The target is the thiamin pyrophosphokinase-like substrate-binding domain-containing protein of Helicobacter pylori.

Target sequence: MLETPFTLPSFKGEQISLFSLDFKAQFTSKNLKYPLKNLRLKTLFSGSLNEATDSFFSLSSEPKSVVLVYQKFL

Starting nanobody, numbered sequentially along the chain: QVQLVESGGGSVQPGESLRLSCQASGRISSLNSMAWYRQAPGKQRELVARINRGGNAKYGDSAWGRFTISRDNTRNTVYLQMTSLNVEDTAVYYCNGIYALDGILYPLGFYWGRGTQVTVSS

Here is the predicted structure of the unmutated complex.
């Protein structure tokens, strides 16, 4: 569980899923294959099955939110 | 808290090899994923290689075919064998660790070492 904003180590092609219970927060990402751009995660699984495109990816939101990050390669 | 300590850096000539080591110590006995990143002057830190607890490795574009990551889970140590070094490999190499509970793929902690300098020059 991580509070936005955050930048996490990753690798190109890593499967990343993002889960939020704050259905009103608008998320913006960098370095994800399916980018978030002021986007609400309206269901628990809306951010699932994403993929990192670089050595790091980042997520921010308005307002700040707590996000559960899943990294499949762990 | 977890400490990561890199060693094995130094100055070498093009075409030579180096082996980097990173040992994790502290309150957490092991890390789920360990990695090497590097940062050359004026560039962003980039992934070199990452290895999970099961021994599966992923390599960044810069490491292709020349570097091998490995780990010793009993010593909480990760290694990077670098071969065929060239001047573009000059950078500070950083150890990275990701902690999660066993059987759970949700990271709980992220750790960085202080870095070890690798310089390749003739």
């Amino acid at each position: 569980m991580l509070e936005t904003p955050f930048t996490l180590p990753s690798f190109k092609g890593e499967q990343i899923s993002l889960f939020s219970l704050d259905f009103k927060a608008q998320f913006t990402s960098k370095n994800l294959k399916y980018p978030l751009k002021n986007l609400r995660l309206k269901t628990l699984f809306s951010g699932s099955l994403n993929e990192a495109t670089d050595s790091f990816f980042s997520l921010s939101s308005e307002p700040k939110s707590v996000v559960l990050v899943y990294q499949k390669f762990l | 808290q977890v400490q990561l300590v890199e060693s094995g850096g130094g100055s070498v000539q093009p075409g030579e090899s180096l082996r980097l080591s990173c040992q994790a110590s502290g309150r957490i006995s092991s890390l789920n994923s360990m990695a090497w990143y590097r940062q050359a002057p004026g560039k962003q830190r980039e992934l070199v290689a990452r290895i999970n607890r099961g021994g599966n490795a992923k390599y960044g574009d810069s490491a292709w075919g020349r570097f091998t990551i490995s780990r010793d889970n009993t010593r909480n140590t990760v290694y990077l064998q670098m071969t065929s070094l060239n001047v573009e490999d000059t950078a500070v190499y950083y150890c990275n660790g990701i902690y999660a509970l066993d059987g759970i793929l949700y990271p709980l902690g992220f750790y960085w070492g202080r870095g070890t300098q690798v310089t390749v020059s003739s």

All structures and binding outcomes here are computed predictions, and none has been measured experimentally.

S33D/Y106N is predicted to destabilize the complex severely, so the starting nanobody remains the template for further mutations. Binder Tyr106, in CDR3, lies against target Leu68 and Tyr70, while Ser33, in CDR1, only grazes target Phe73 and Leu74. A small, polar asparagine may be a poor substitute for the ring, but the mutant cannot be placed reliably, and either mutation could be responsible.

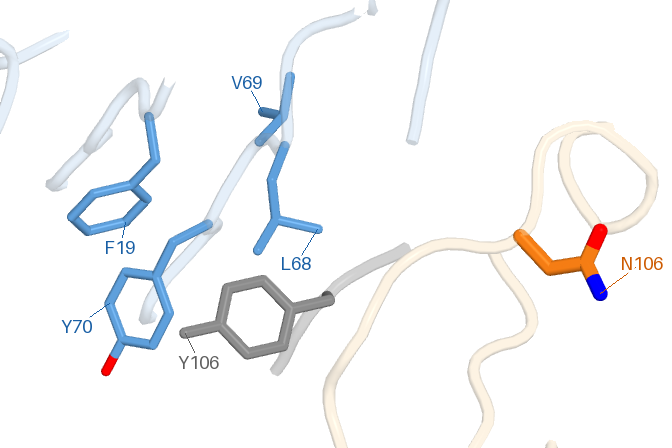
Y106N laid onto the template's pose, with the old side chain gray, the new one orange and target residues, including Leu68 and Tyr70, blue. The close-ups each come from a single predicted structure, whose polar contacts are dashed; a bond that most other predictions lack is treated as absent in the text.

With S33V/R50Y, computed binding goes down sharply. Binder Arg50, in CDR2, rests against target Phe11 and Phe73, and its long, flexible side chain may fit there better than a rigid ring. No dependable pose emerges to test this, and binder Ser33 changes too.

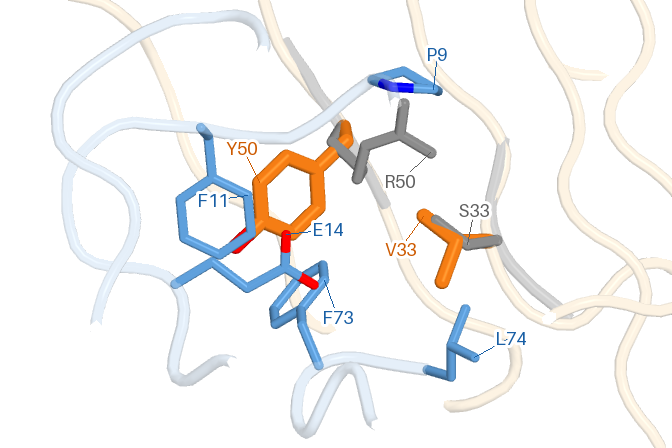
R50Y and S33V laid onto the template's pose, near target Phe11, Phe73 and Leu74.

N32E is predicted to boost binding and becomes the template. This CDR1 residue only brushes target Leu74 in either form, so its own contacts do not explain the gain. Elsewhere, CDR3 shifts register: binder Gly103 takes over from Leu105 the backbone hydrogen bond to target Gln71, Leu105 bonds to the backbone of target Met1, and Ile104 meets target Leu68. This new pairing may be what helps.

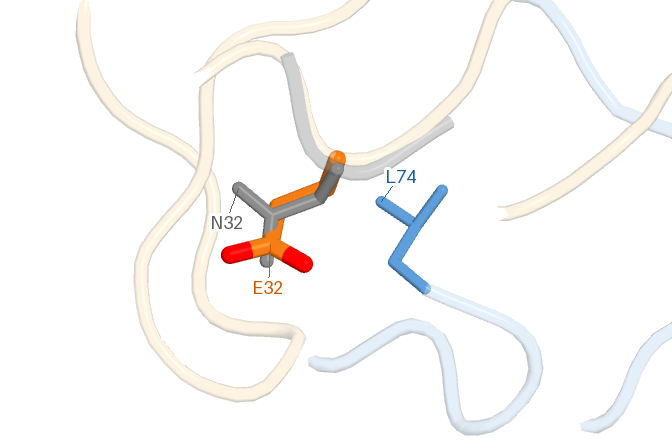
N32E beside target Leu74.

Predicted affinity rises with L105V/Y106F, and both mutations are carried forward. Binder Val105 keeps the backbone bond to target Val69 and the packing on Val69 and Gln71, while giving up target Met1, Leu8 and Leu74. Binder residue 106 only skims target Leu2 before and after, and neighbouring Ile104 gains target Tyr70. Beta-branched valine may suit an extended backbone alongside the target strand, though its effect is not isolated.

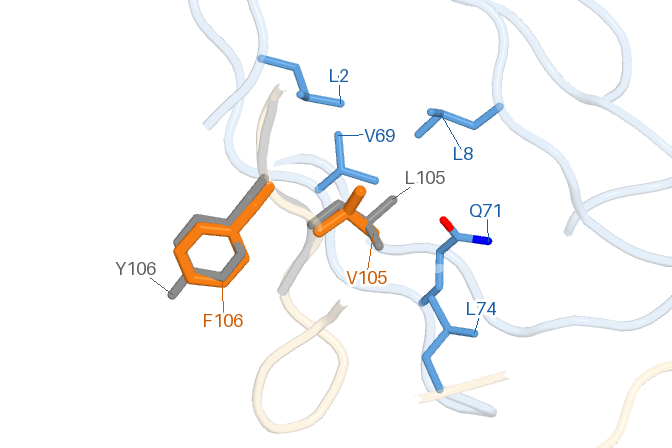
L105V and Y106F with target Leu2, Val69 and Gln71 among the surrounding residues.

I51V leaves computed binding essentially unchanged and is not kept. Either side chain at this CDR2 position has only marginal contact with target Phe73, so the missing methyl group probably matters little.

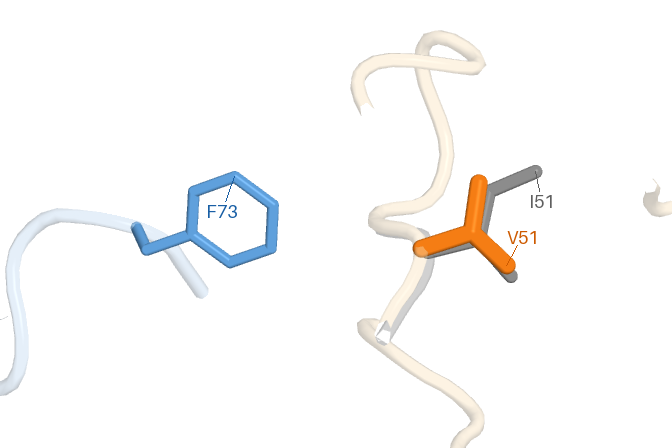
I51V near target Phe73.

A100V is predicted to diminish binding greatly. Alanine and valine at this CDR3 position both sit against target Leu74, but in the mutant binder Ile104 loses target Tyr70, even as Phe110 gains target Pro9. The space may be too tight for a branched side chain, which would nudge the loop out of place.

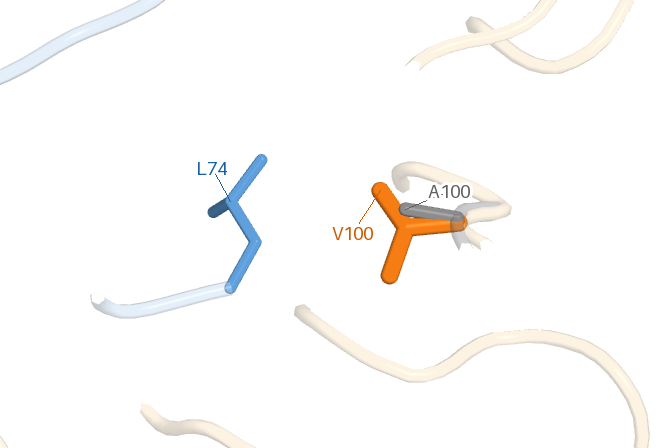
A100V against target Leu74.

For N52I/D102M/G103S, predicted affinity falls steeply, and the binder has no reliable placement. In the template, binder Asn52 packs against target Phe73 and hydrogen-bonds to its backbone, Gly103 pairs with target Gln71, and Asp102 is peripheral. An isoleucine side chain cannot hydrogen-bond, and serine restricts the backbone more than glycine does, so either could contribute.

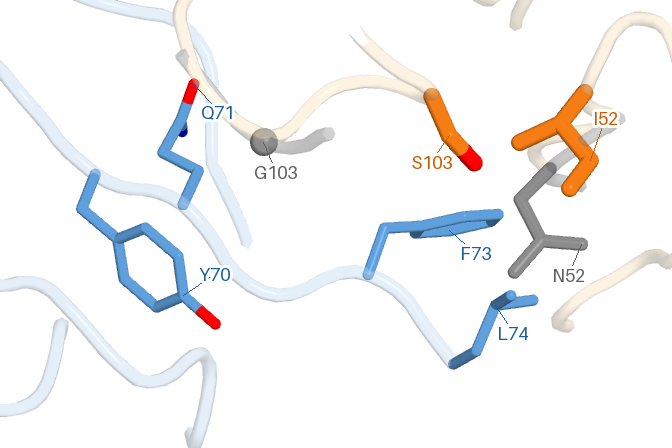
N52I and G103S with target Tyr70, Gln71, Phe73 and Leu74.

Computed binding goes down with A57F/V105Q. Binder residue 57 stays at the fringe of target Phe73. Binder Gln105 leaves target Val69, pairs with Gln71 and lies against Tyr70, Lys72 and Leu74, much as the starting leucine does. Binder Phe106 moves onto the target strand, while Gly103 loses target Gln71 and Ile104 loses target Leu68. This apparent return to the starting register probably accounts for the loss.

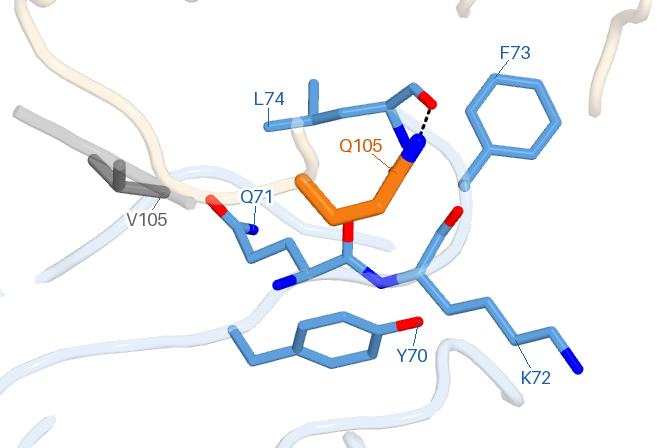
V105Q, with the old binder laid onto the new pose, along target Tyr70 to Leu74.

F106W is predicted to destabilize the complex. Both rings make only glancing contact with target Leu2, so the contacts offer no explanation, and the template keeps phenylalanine.

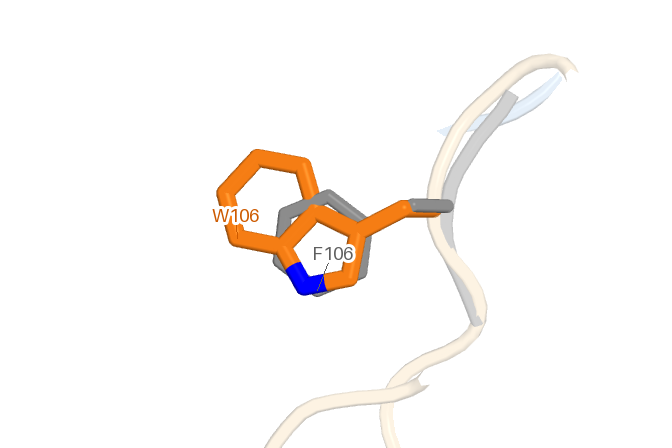
F106W, with no target residue close enough to be drawn.

I51V/N52R/G103L sends computed binding far down and yields no trustworthy pose. Since I51V alone is neutral, suspicion falls on the other mutations. Arginine may be too long to reproduce the bond from binder Asn52 to target Phe73, and leucine may disturb the loop where Gly103 pairs with target Gln71.

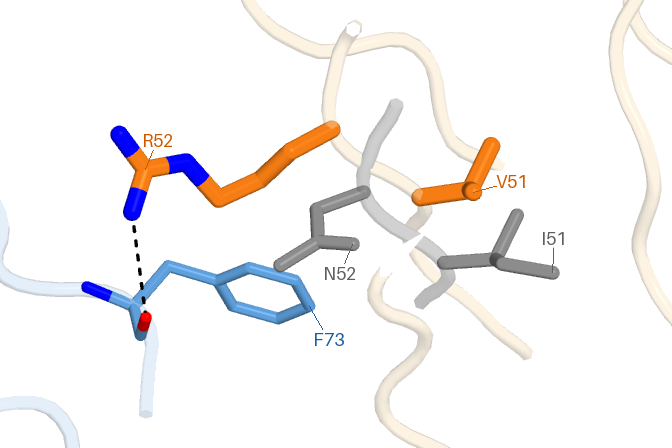
N52R and I51V beside target Phe73.

With I51P/N56Y/G103S, predicted affinity falls a long way, and the complex cannot be modelled with confidence. Proline removes a backbone hydrogen-bond donor and could distort CDR2, where binder Asn52 and Asn56 contact target Phe73. The bulkier Tyr56 or the loss of binder Gly103 could also be at fault.

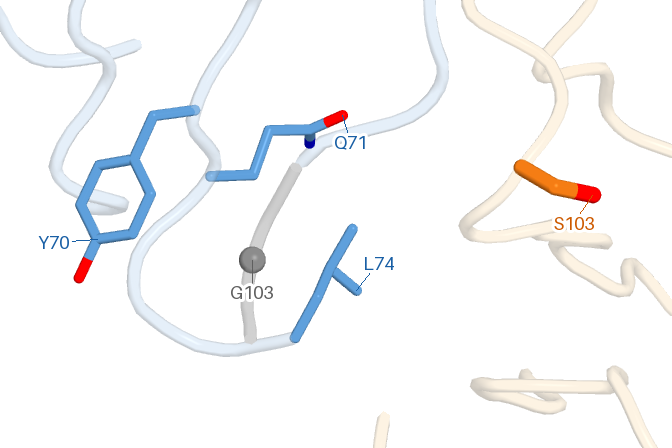
G103S laid onto the template's pose, near target Tyr70, Gln71 and Leu74.

E32N/N56K/L108D is predicted to stabilize the complex, and this mutant becomes the template. Binder Lys56 lies on target Phe73 as the asparagine does, Asn32 brushes target Leu74, and residue 108 has no lasting target contact in either form. Binder Val105 gains a backbone bond to target Met1, and Phe110 replaces Asn96 against target Pro9. Lysine's long chain and positive charge may suit the aromatic ring, but the credit cannot be assigned. The shifted CDR3 register persists without Glu32.

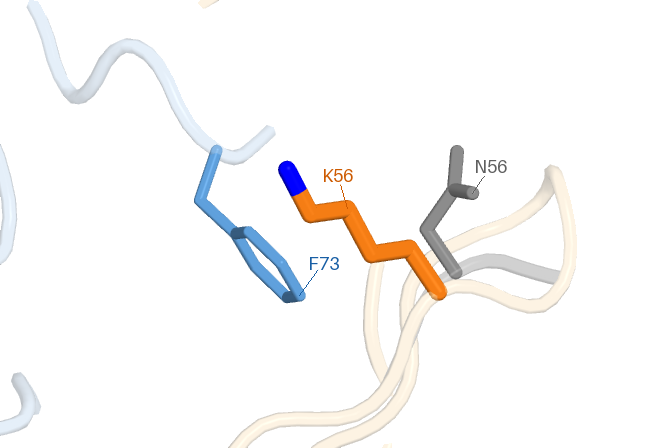
N56K against target Phe73.

S33F/K56D is predicted to diminish binding drastically. Binder Phe33 now presses on target Leu74, Asp56 still contacts target Phe73, and Arg50 gains a salt bridge to target Glu14 and a hydrogen bond to the Pro9 backbone. These additions evidently do not compensate for some larger cost, perhaps crowding at position 33 or a carboxylate placed against an aromatic ring.

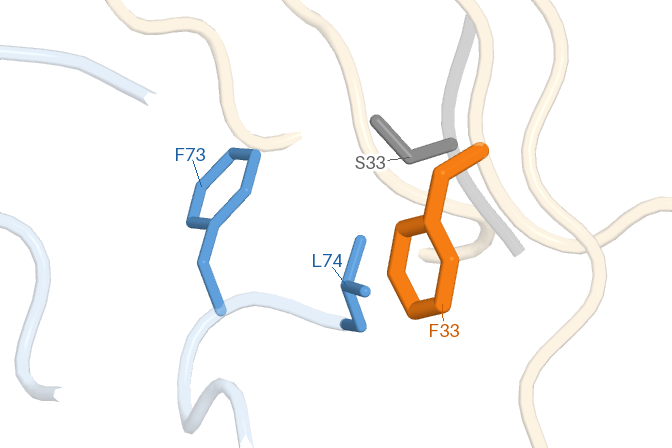
S33F beside target Phe73 and Leu74.

Predicted affinity falls with N96V/I104F/P107L. Binder Phe104 keeps target Leu68 and Tyr70 and also reaches Phe19, residue 107 moves from target Met1 to Leu2, and Val96 makes no lasting contact. Hydrogen bonds are lost from binder Asn52 to target Phe73 and from binder Val105 to target Met1, which may outweigh the added hydrophobic packing.

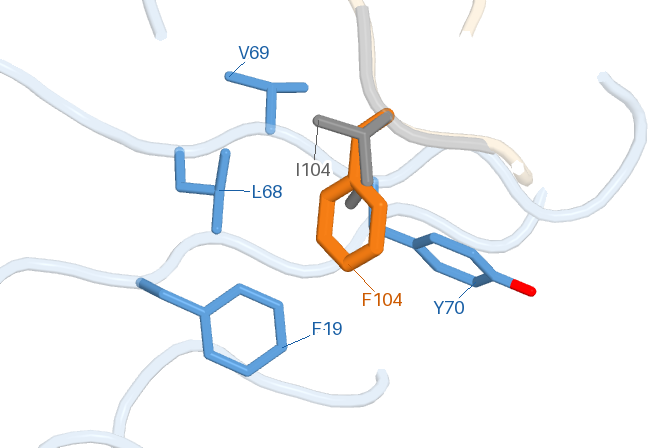
I104F among target Phe19, Leu68, Val69 and Tyr70.

R50L alone brings computed binding down sharply. Leucine still touches target Phe11 and Phe73, but binder Val105 loses its bond to target Met1, and Phe110 leaves target Pro9. Hydrophobic contact seems insufficient here. Arginine's reach and its flat, charged tip may suit these rings, which would also fit the poor showing of the mutant containing R50Y.

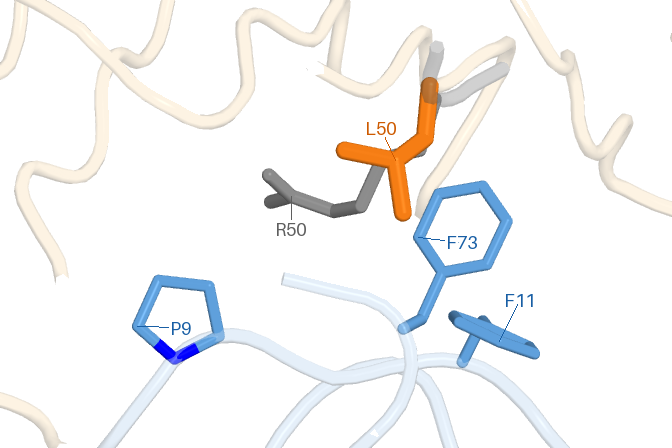
R50L with target Pro9, Phe11 and Phe73.

K56L/G103F is predicted to destabilize the complex. Binder Leu56 stays on target Phe73 but carries no charge. Binder Phe103 packs against target Tyr70 and Leu74 and keeps the backbone bond to Gln71, while losing the one to Leu74. Either the missing charge or a less flexible loop could offset the extra packing.

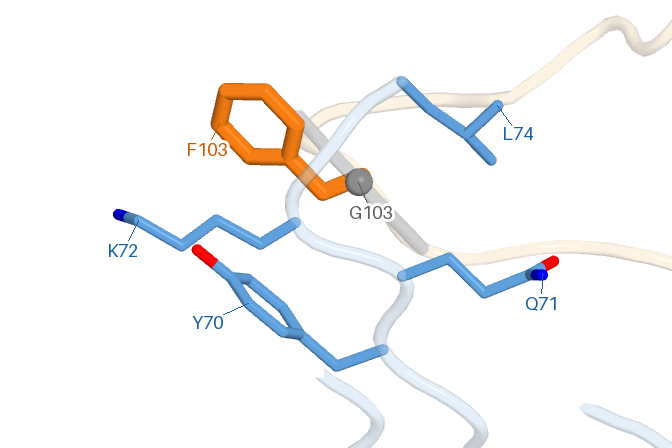
G103F near target Tyr70, Gln71, Lys72 and Leu74.

The best design overall is the template produced by E32N/N56K/L108D. It differs from the start by N56K/L105V/Y106F/L108D, with far stronger predicted binding and a confidently modelled interface.

Final sequence: QVQLVESGGGSVQPGESLRLSCQASGRISSLNSMAWYRQAPGKQRELVARINRGGKAKYGDSAWGRFTISRDNTRNTVYLQMTSLNVEDTAVYYCNGIYALDGIVFPDGFYWGRGTQVTVSS

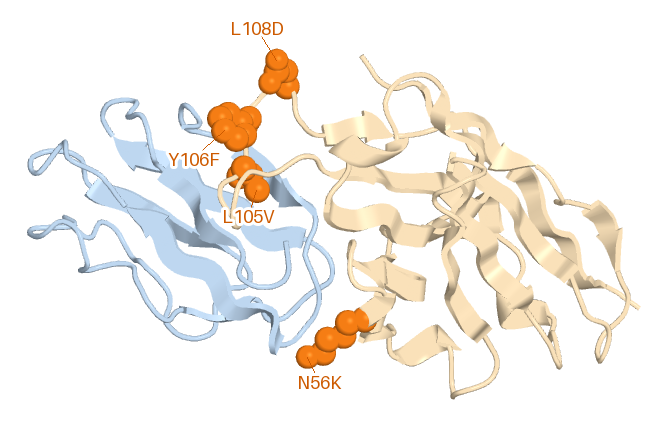
The whole final complex, with the target pale blue, the binder pale orange and the side chains that differ from the start as orange spheres.

The predictions favor a binder that covers this target's exposed hydrophobic residues while pairing with its backbone. Framework residues Tyr37, Arg45, Leu47 and Trp112 cover the target patch of Pro9, Phe11, Ser55 and Phe56, although no mutant tests them. Around target Phe11 and Phe73, the favored CDR2 has long, positively charged side chains: Arg50 most clearly, Lys56 probably, and the untested Lys58. Binder Asn52 adds a short, polar side chain that bonds to the Phe73 backbone.

In CDR3, the predictions favor the register in which Gly103 pairs with target Gln71 and Leu74, and Val105 with target Met1 and Val69. It goes with a small Ala100 against target Leu74 and an aliphatic Ile104 on target Leu68 and Tyr70. Binder Ile98, Pro107 and Phe110 complete the nonpolar surface.

The clearest changes to avoid, each predicted to diminish binding alone, are leucine at binder position 50, valine at 100 and tryptophan at 106. Combined mutants also argue, less directly, against replacing Ser33, Asn52 or Gly103, and against an acidic residue at 56 or glutamine at 105. Larger side chains that add contacts repeatedly come with lower predicted affinity, so preserving the close fit and backbone pairing appears to matter more than adding bulk.